A nanobody against a RelE/ParE family toxin

The starting design is a nanobody that lies across a largely helical face of a type II toxin-antitoxin system RelE/ParE family toxin from the Parcubacteria group. All structures and outcomes here are computed predictions, and none comes from an experiment.

Target: MDKIKKALRKLDAKEQKLVREALILLKAGQYDTLDLKKLKGRDDIYRIRKGSIRIIFRKDRAGKIYILAIERRSNTTYNF

Starting design: QVQLQESGGGLVQAGGSLRLSCAASGTITDDTVMGWYRQAPGKERELVAGIFYDGSAAYADSVKSRFTISRDNAKNTVYLQMNSLKPEDTAVYYCAAGLANGRGFDYWGQGTQVTVSS

Predicted structure:
């Protein structure tokens, strides 16, 4: 099963629509319209925020996009 | 492999409308993104709109509210309804397709000219 399909299946329909819209813009290289940041410690790993969802991807030197994770921000649990 | 054929371009007066069609042949799956790009003389090719199999769509800011992308999965065809056309919309419009994950758009049509006269 495609990694994107697996991640999307865990989201509700509204969240899936938001992620797919962001993926279209990402695929088209329209970065100015995305809430995009480079992650610390890596030159090639980026994060997009879309509401409560974040998309983590790698961009190689040829500009090819590899989606690493699609997750809700509330899915991240730290020490209590 | 995917082959794309555009139709519906032409000359129209400012304020007018056109509907572009893109018929796809070959293997189209539910992770294929289809879309429209345009290129005006002397400018870089730019995104106009894209659409997933499920109808989820995104638009360039310059065409939001005026253009609508849609698809007919039974015909394997994507449409671009262009309303309230402006002279700056004049360009060659290209249909494009690619997988959601991985490369950018790998498949392109030959293009169809849209000319908006003032």
């Amino acid at each position: 099963m495609d990694k994107i399909k697996k991640a999307l299946r865990k989201l509700d329909a509204k969240e899936q629509k938001l992620v797919r819209e962001a993926l279209i813009l990402l695929k088209a290289g329209q970065y100015d319209t995305l809430d995009l940041k480079k992650l610390k410690g890596r030159d090639d790993i980026y994060r997009i925020r879309k509401g409560s969802i974040r998309i983590i991807f790698r961009k190689d030197r040829a500009g090819k996009i590899y989606i690493l994770a699609i997750e809700r921000r509330s899915n991240t649990t730290y020490n209590f | 492999q995917v082959q794309l054929q555009e139709s519906g371009g032409g000359l129209v007066q400012a304020g007018g409308s056109l509907r572009l069609s893109c018929a796809a042949s070959g293997t189209i799956t539910d992770d294929t993104v289809m879309g429209w790009y345009r290129q005006a003389p002397g400018k870089e090719r730019e995104l106009v709109a894209g659409i997933f199999y499920d109808g989820s769509a995104a638009y360039a800011d310059s065409v939001k509210s005026r253009f609508t992308i849609s698809r007919d999965n039974a015909k394997n065809t994507v449409y671009l309804q262009m309303n309230s056309l402006k002279p700056e919309d004049t360009a060659v419009y290209y249909c494009a397709a690619g997988l959601a994950n991985g490369r950018g758009f790998d498949y392109w049509g030959q293009g169809t000219q849209v000319t908006v006269s003032s």

Residues are numbered sequentially along each chain, without an antibody numbering scheme. The binder's CDR1 forms a salt bridge to target Lys5, CDR2 covers the helix from Arg20 to Leu25, and framework residues meet Ala28. CDR3 hydrogen-bonds to target Lys27 and reaches the strand around Ile65. The starting design is the first lead, and each design is made from the current lead and compared with it. Replacements always refer to the binder.

Val33Asp changes a CDR1 residue that rests against target Lys27. The design scores below the lead, and the model cannot place it reliably. Lysine has a long hydrocarbon stem, and valine probably suits that stem better than a carboxylate does.

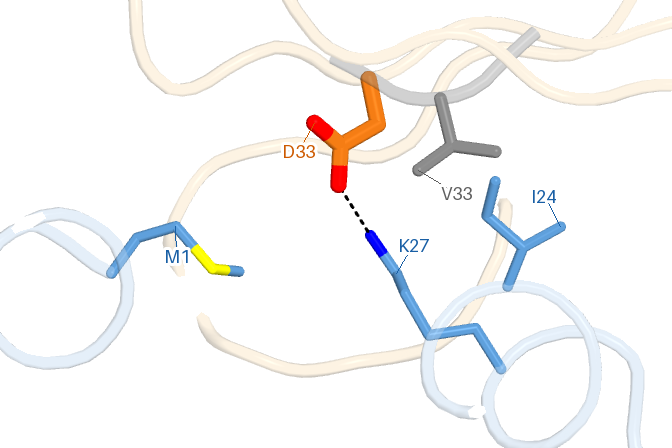
Val33Asp near target Met1, Ile24 and Lys27, with the old side chain gray, the new one orange and target residues blue. Only one of the repeated predictions is pictured each time, with dashes for its possible hydrogen bonds; some don't hold up in repeat predictions, and the text doesn't count them.

Asp30Glu lengthens the acid that pairs with target Lys5. It scores about level with the lead and is not kept. Glu30 only grazes target Arg9, but binder Asp31 takes over the Lys5 salt bridge, which may compensate.

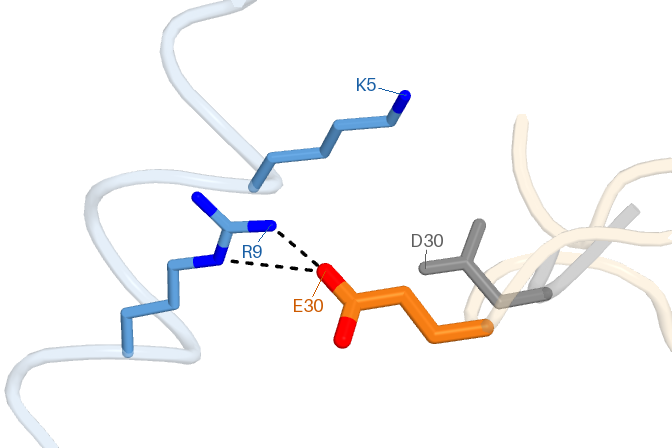
Asp30Glu with target Lys5 and Arg9.

Asp31Tyr removes a negative charge lying close to the target's own Asp2. The result is inferior by the score, with an uncertain binding pose. Relief of repulsion should help, so the contacts do not explain this.

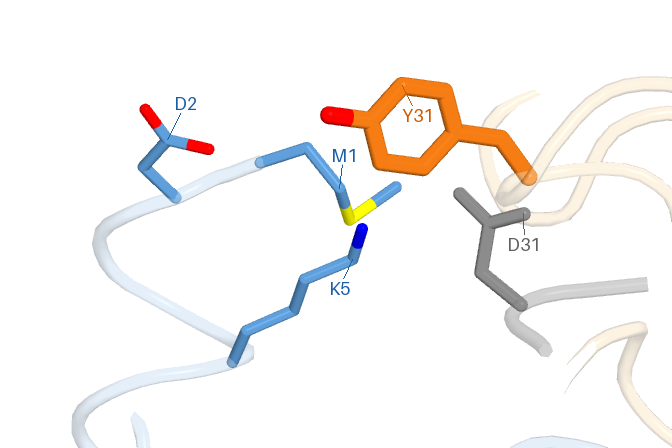
Asp31Tyr with target Met1, Asp2 and Lys5.

Asp30Trp + Ser56Asp replaces the partner of target Lys5 and a CDR2 serine touching target Arg20. The pair scores below the lead and yields no dependable pose. The loss of the acid at 30 could be responsible, as could the new one at 56.

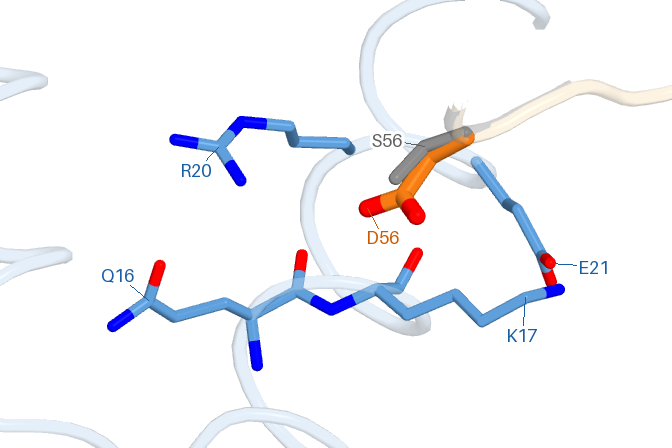
Ser56Asp, laid onto the earlier design's pose, with target Gln16, Lys17, Arg20 and Glu21.

Asp54Ser alters a CDR2 residue that lies against target Arg20 and forms a salt bridge with it. This design is inferior by the score, and its placement is uncertain. Serine cannot balance arginine's charge, so the ion pair probably helps anchor the loop.

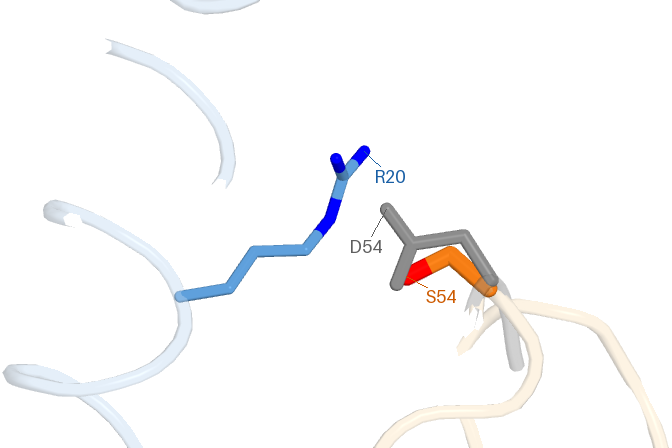
Asp54Ser with target Arg20.

Gly104Arg adds a long side chain where the CDR3 backbone hydrogen-bonds to target Lys27. The score is essentially unchanged, and the lead stays. Arg104 only brushes Lys27, suggesting spare room here.

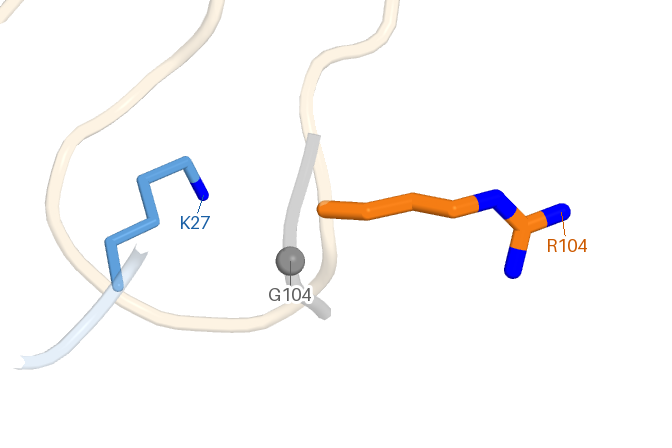
Gly104Arg with target Lys27.

Ser56Thr + Gly104Asp revisits the serine beside target Arg20 and the glycine bonded to Lys27. The design ties approximately with the lead and is set aside. Thr56 touches Lys17 as well as Arg20, Asp104 keeps the backbone bond, and binder Ala58 loses contact with target Glu21. These small shifts may cancel.

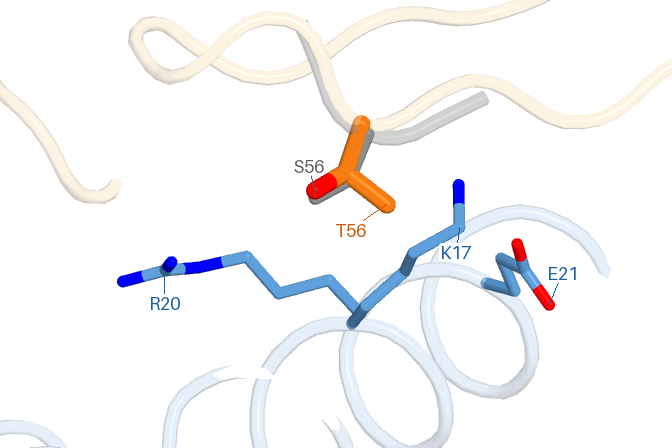
Ser56Thr with target Lys17, Arg20 and Glu21.

Val33Ile + Ala100Val enlarges the residue against target Lys27 and a CDR3 alanine that skims Ile4 and Lys27. The pair scores above the lead and is carried forward. Ile33 reaches both Ile24 and Lys27, Val100 lightly meets Leu23, Lys27 and Ile67, and the binder's Gly102 backbone gains a bond to Lys27. The added hydrocarbon probably fills this nonpolar patch better, though neither replacement is tested alone.

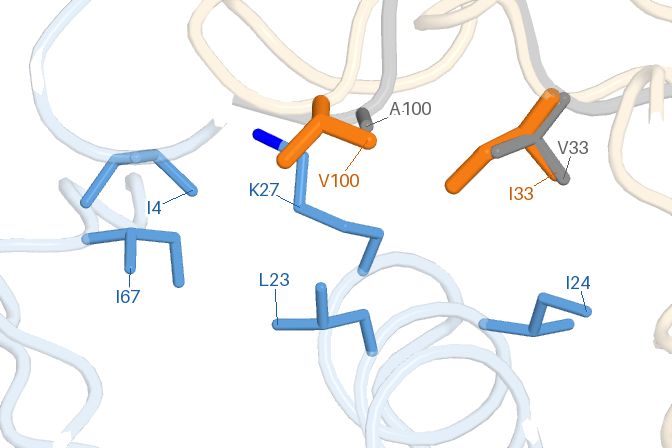
Val33Ile + Ala100Val with target Ile4, Leu23, Ile24, Lys27 and Ile67.

Ser56Arg + Gly102Ser changes the neighbor of target Arg20 and a glycine whose backbone bonds to Lys27. It scores far below the current lead, with no trustworthy pose. An arginine beside target Arg20 and Lys17 could be repelled, but the pairing leaves the cause open.

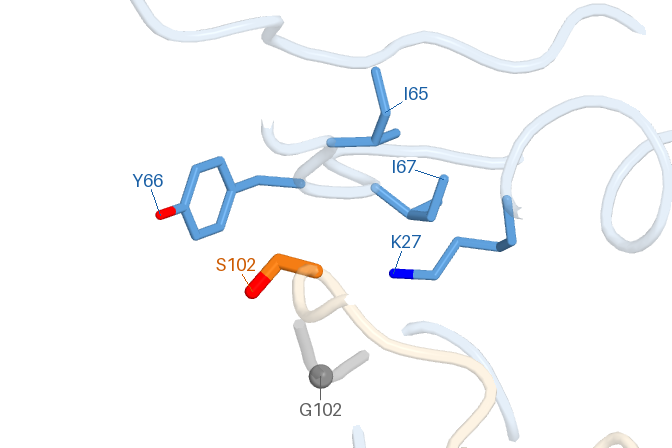
Gly102Ser, laid onto the earlier design's pose, with target Lys27, Ile65, Tyr66 and Ile67.

Ile33Val + Ala57Thr shortens the residue spanning target Ile24 and Lys27 and enlarges a CDR2 alanine that grazes Glu21 and Ile24. The design is inferior by the score. Val33 retains Ile24 but loses Lys27, while Thr57 remains marginal. This fits a preference for isoleucine at 33, although the threonine may contribute.

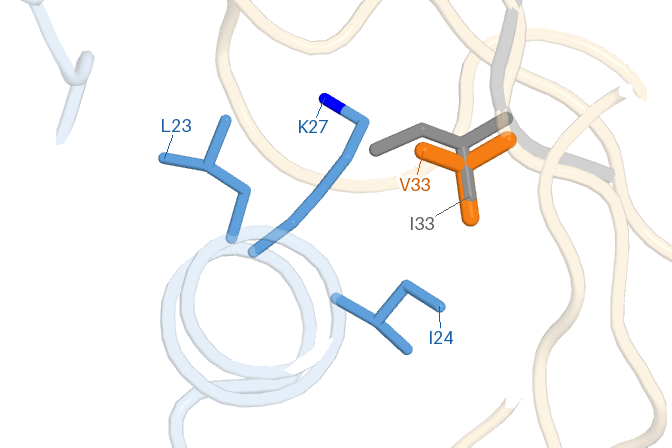
Ile33Val with target Leu23, Ile24 and Lys27.

Gly102Asp puts an acid where the backbone bonds to target Lys27. It scores on a par with the current lead and is not adopted. The bond survives, and binder Arg103 settles against target Lys64. Position 102 apparently does not require glycine.

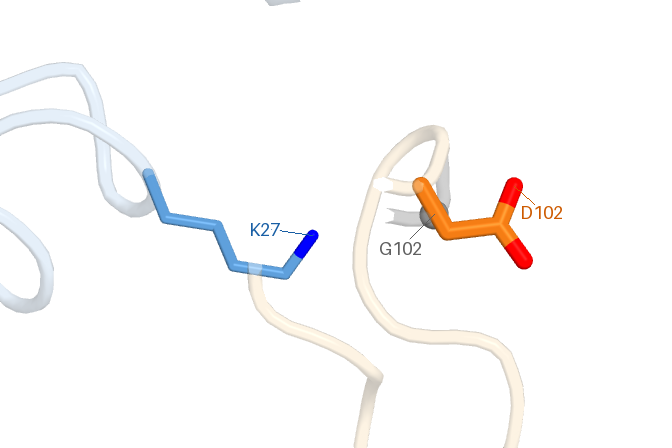
Gly102Asp with target Lys27.

Ala58Gly removes a CDR2 methyl group nestled among target Glu21, Ile24 and Leu25. The design scores below the current lead. Glycine loses Leu25 and scarcely reaches the other two, so the methyl probably fills a useful hollow on the helix.

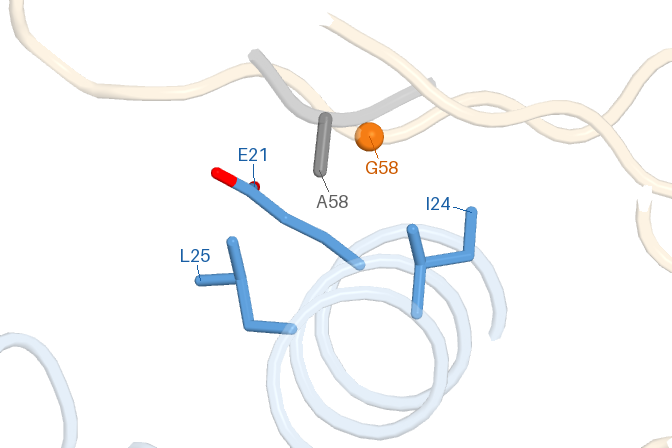
Ala58Gly with target Glu21, Ile24 and Leu25.

Val100Ile extends a side chain in light contact with target Leu23, Lys27 and Ile67. The score hardly moves, and valine stays. Ile100 adds a faint contact with Ile65, and binder Arg103 meets target Lys64, but the fit seems too loose for the extra carbon to matter.

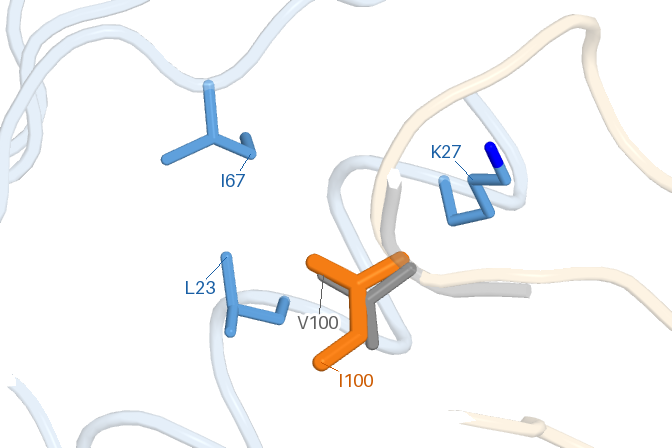
Val100Ile with target Leu23, Lys27 and Ile67.

Arg103Lys exchanges a CDR3 residue that only brushes target Lys27 and Lys64. The two designs score about equally, so the lead stands. Lysine keeps the same charge and glancing contacts, which probably explains the tie.

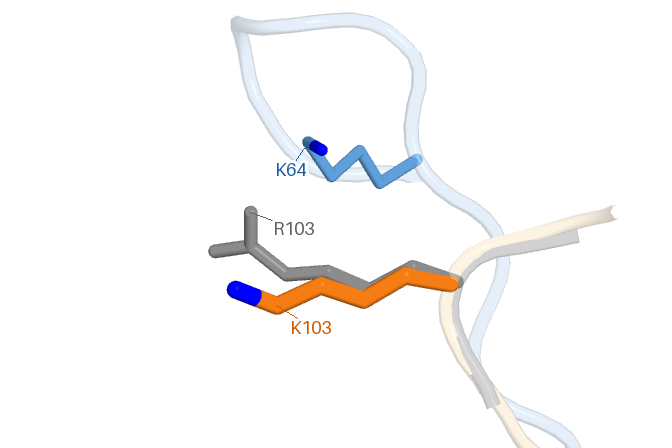
Arg103Lys with target Lys64.

Phe52Trp enlarges the CDR2 ring lying over target Arg20, Leu23 and Ile24. It is superior by the score and becomes the current lead. Tryptophan keeps those contacts and adds a hydrogen bond to the Arg20 backbone, a likely benefit of its ring NH. Nearby, binder Val100 closes on Ile67 and Arg103 on Lys64, while Ile33 eases off Lys27 and Phe105 off Ala28.

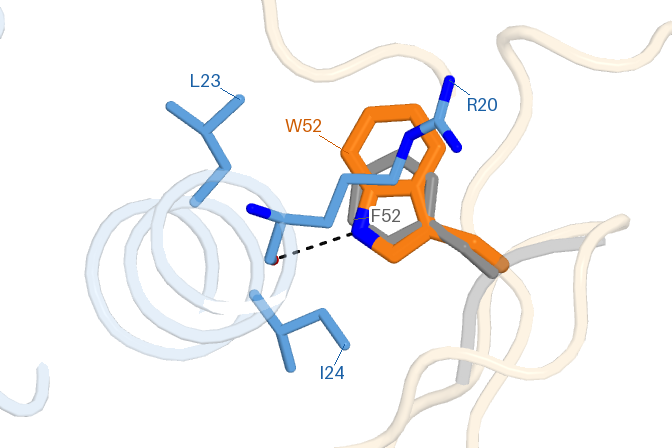
Phe52Trp with target Arg20, Leu23 and Ile24.

Phe105Glu puts an acid in place of a CDR3 ring resting on target Lys27. This design scores above the current lead and replaces it. Glu105 has no lasting target contact, but binder Asp106 now forms a salt bridge with Lys27, and Asn101 leans on Ile67. The backbone bonds from binder Val100 and Gly104 to Lys27 disappear, as does the Arg103 contact with Lys64. The benefit seems indirect, perhaps through a rearranged loop.

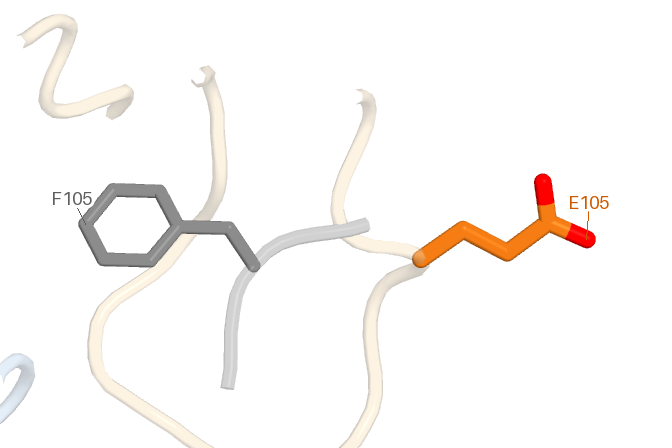
Phe105Glu, with the old binder laid onto the new pose and no target residue close enough to be drawn.

Asn101Met + Gly102Arg replaces an asparagine that touches target Ile67 and bonds to its backbone, and a glycine bonded backbone to backbone with Ile65. The pair is superior by the score and is kept. Met101 lies among target Ile4, Leu8 and Leu23, whereas Arg102 finds no steady partner. Binder Asp30 gains a salt bridge to Arg9, and Val100 presses against Lys27. Burying methionine may outweigh the lost hydrogen bonds, but its effect cannot be separated from the arginine's.

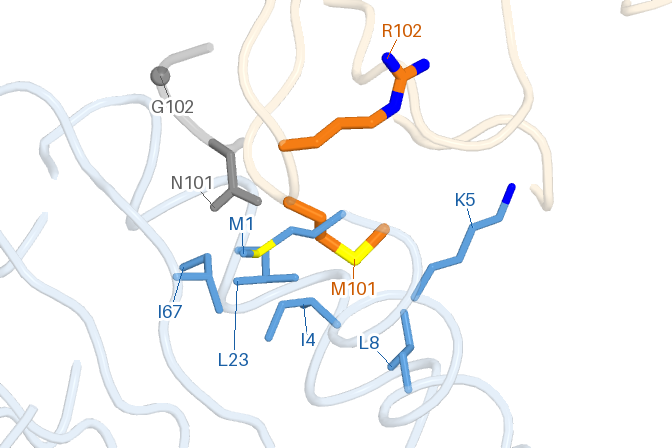
Asn101Met + Gly102Arg, with the old binder laid onto the new pose, near target Met1, Ile4, Lys5, Leu8, Leu23 and Ile67.

That design is the best overall, carrying Val33Ile + Phe52Trp + Ala100Val + Asn101Met + Gly102Arg + Phe105Glu. It scores far above the start, and its interface is predicted with confidence.

Final design: QVQLQESGGGLVQAGGSLRLSCAASGTITDDTIMGWYRQAPGKERELVAGIWYDGSAAYADSVKSRFTISRDNAKNTVYLQMNSLKPEDTAVYYCAAGLVMRRGEDYWGQGTQVTVSS

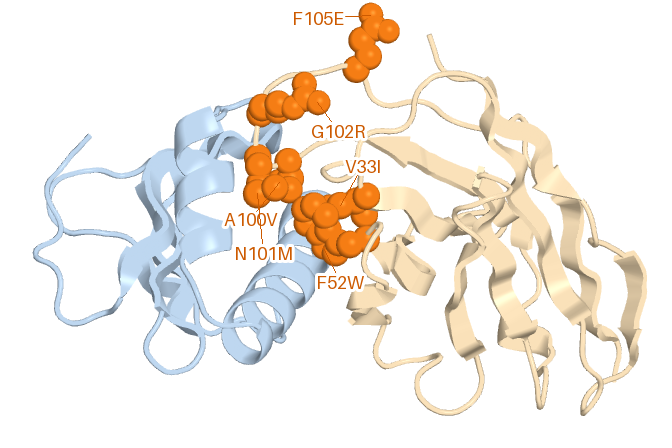
The final complex, with the target pale blue, the binder pale orange and side chains that differ from the start as orange spheres.

For this target, the predictions favor a nonpolar center bordered by acids. On the binder, Trp52 covers target Arg20, Leu23 and Ile24 and donates a hydrogen bond, Ile33 spans Ile24 and Lys27, and Ala58 supplies a methyl beside Leu25. Valine or isoleucine suits position 100, and Met101 reaches the patch formed by target Ile4, Leu8 and Leu23. Framework Tyr37 and Leu47 rest on target Ala28, and the Leu99 backbone bonds to Lys27.

Around that center, binder Asp54 pairs with target Arg20, Asp30 with Lys5 and Arg9, and Asp106 with Lys27, while binder positions 102 to 104 tolerate some variation and 105 favors glutamate over phenylalanine. The predictions disfavor aspartate at 33, tyrosine at 31, and losing the acid at 54 or the methyl at 58. Tryptophan at 30 and charged residues at 56 also deserve caution, though the evidence against them comes only from paired replacements.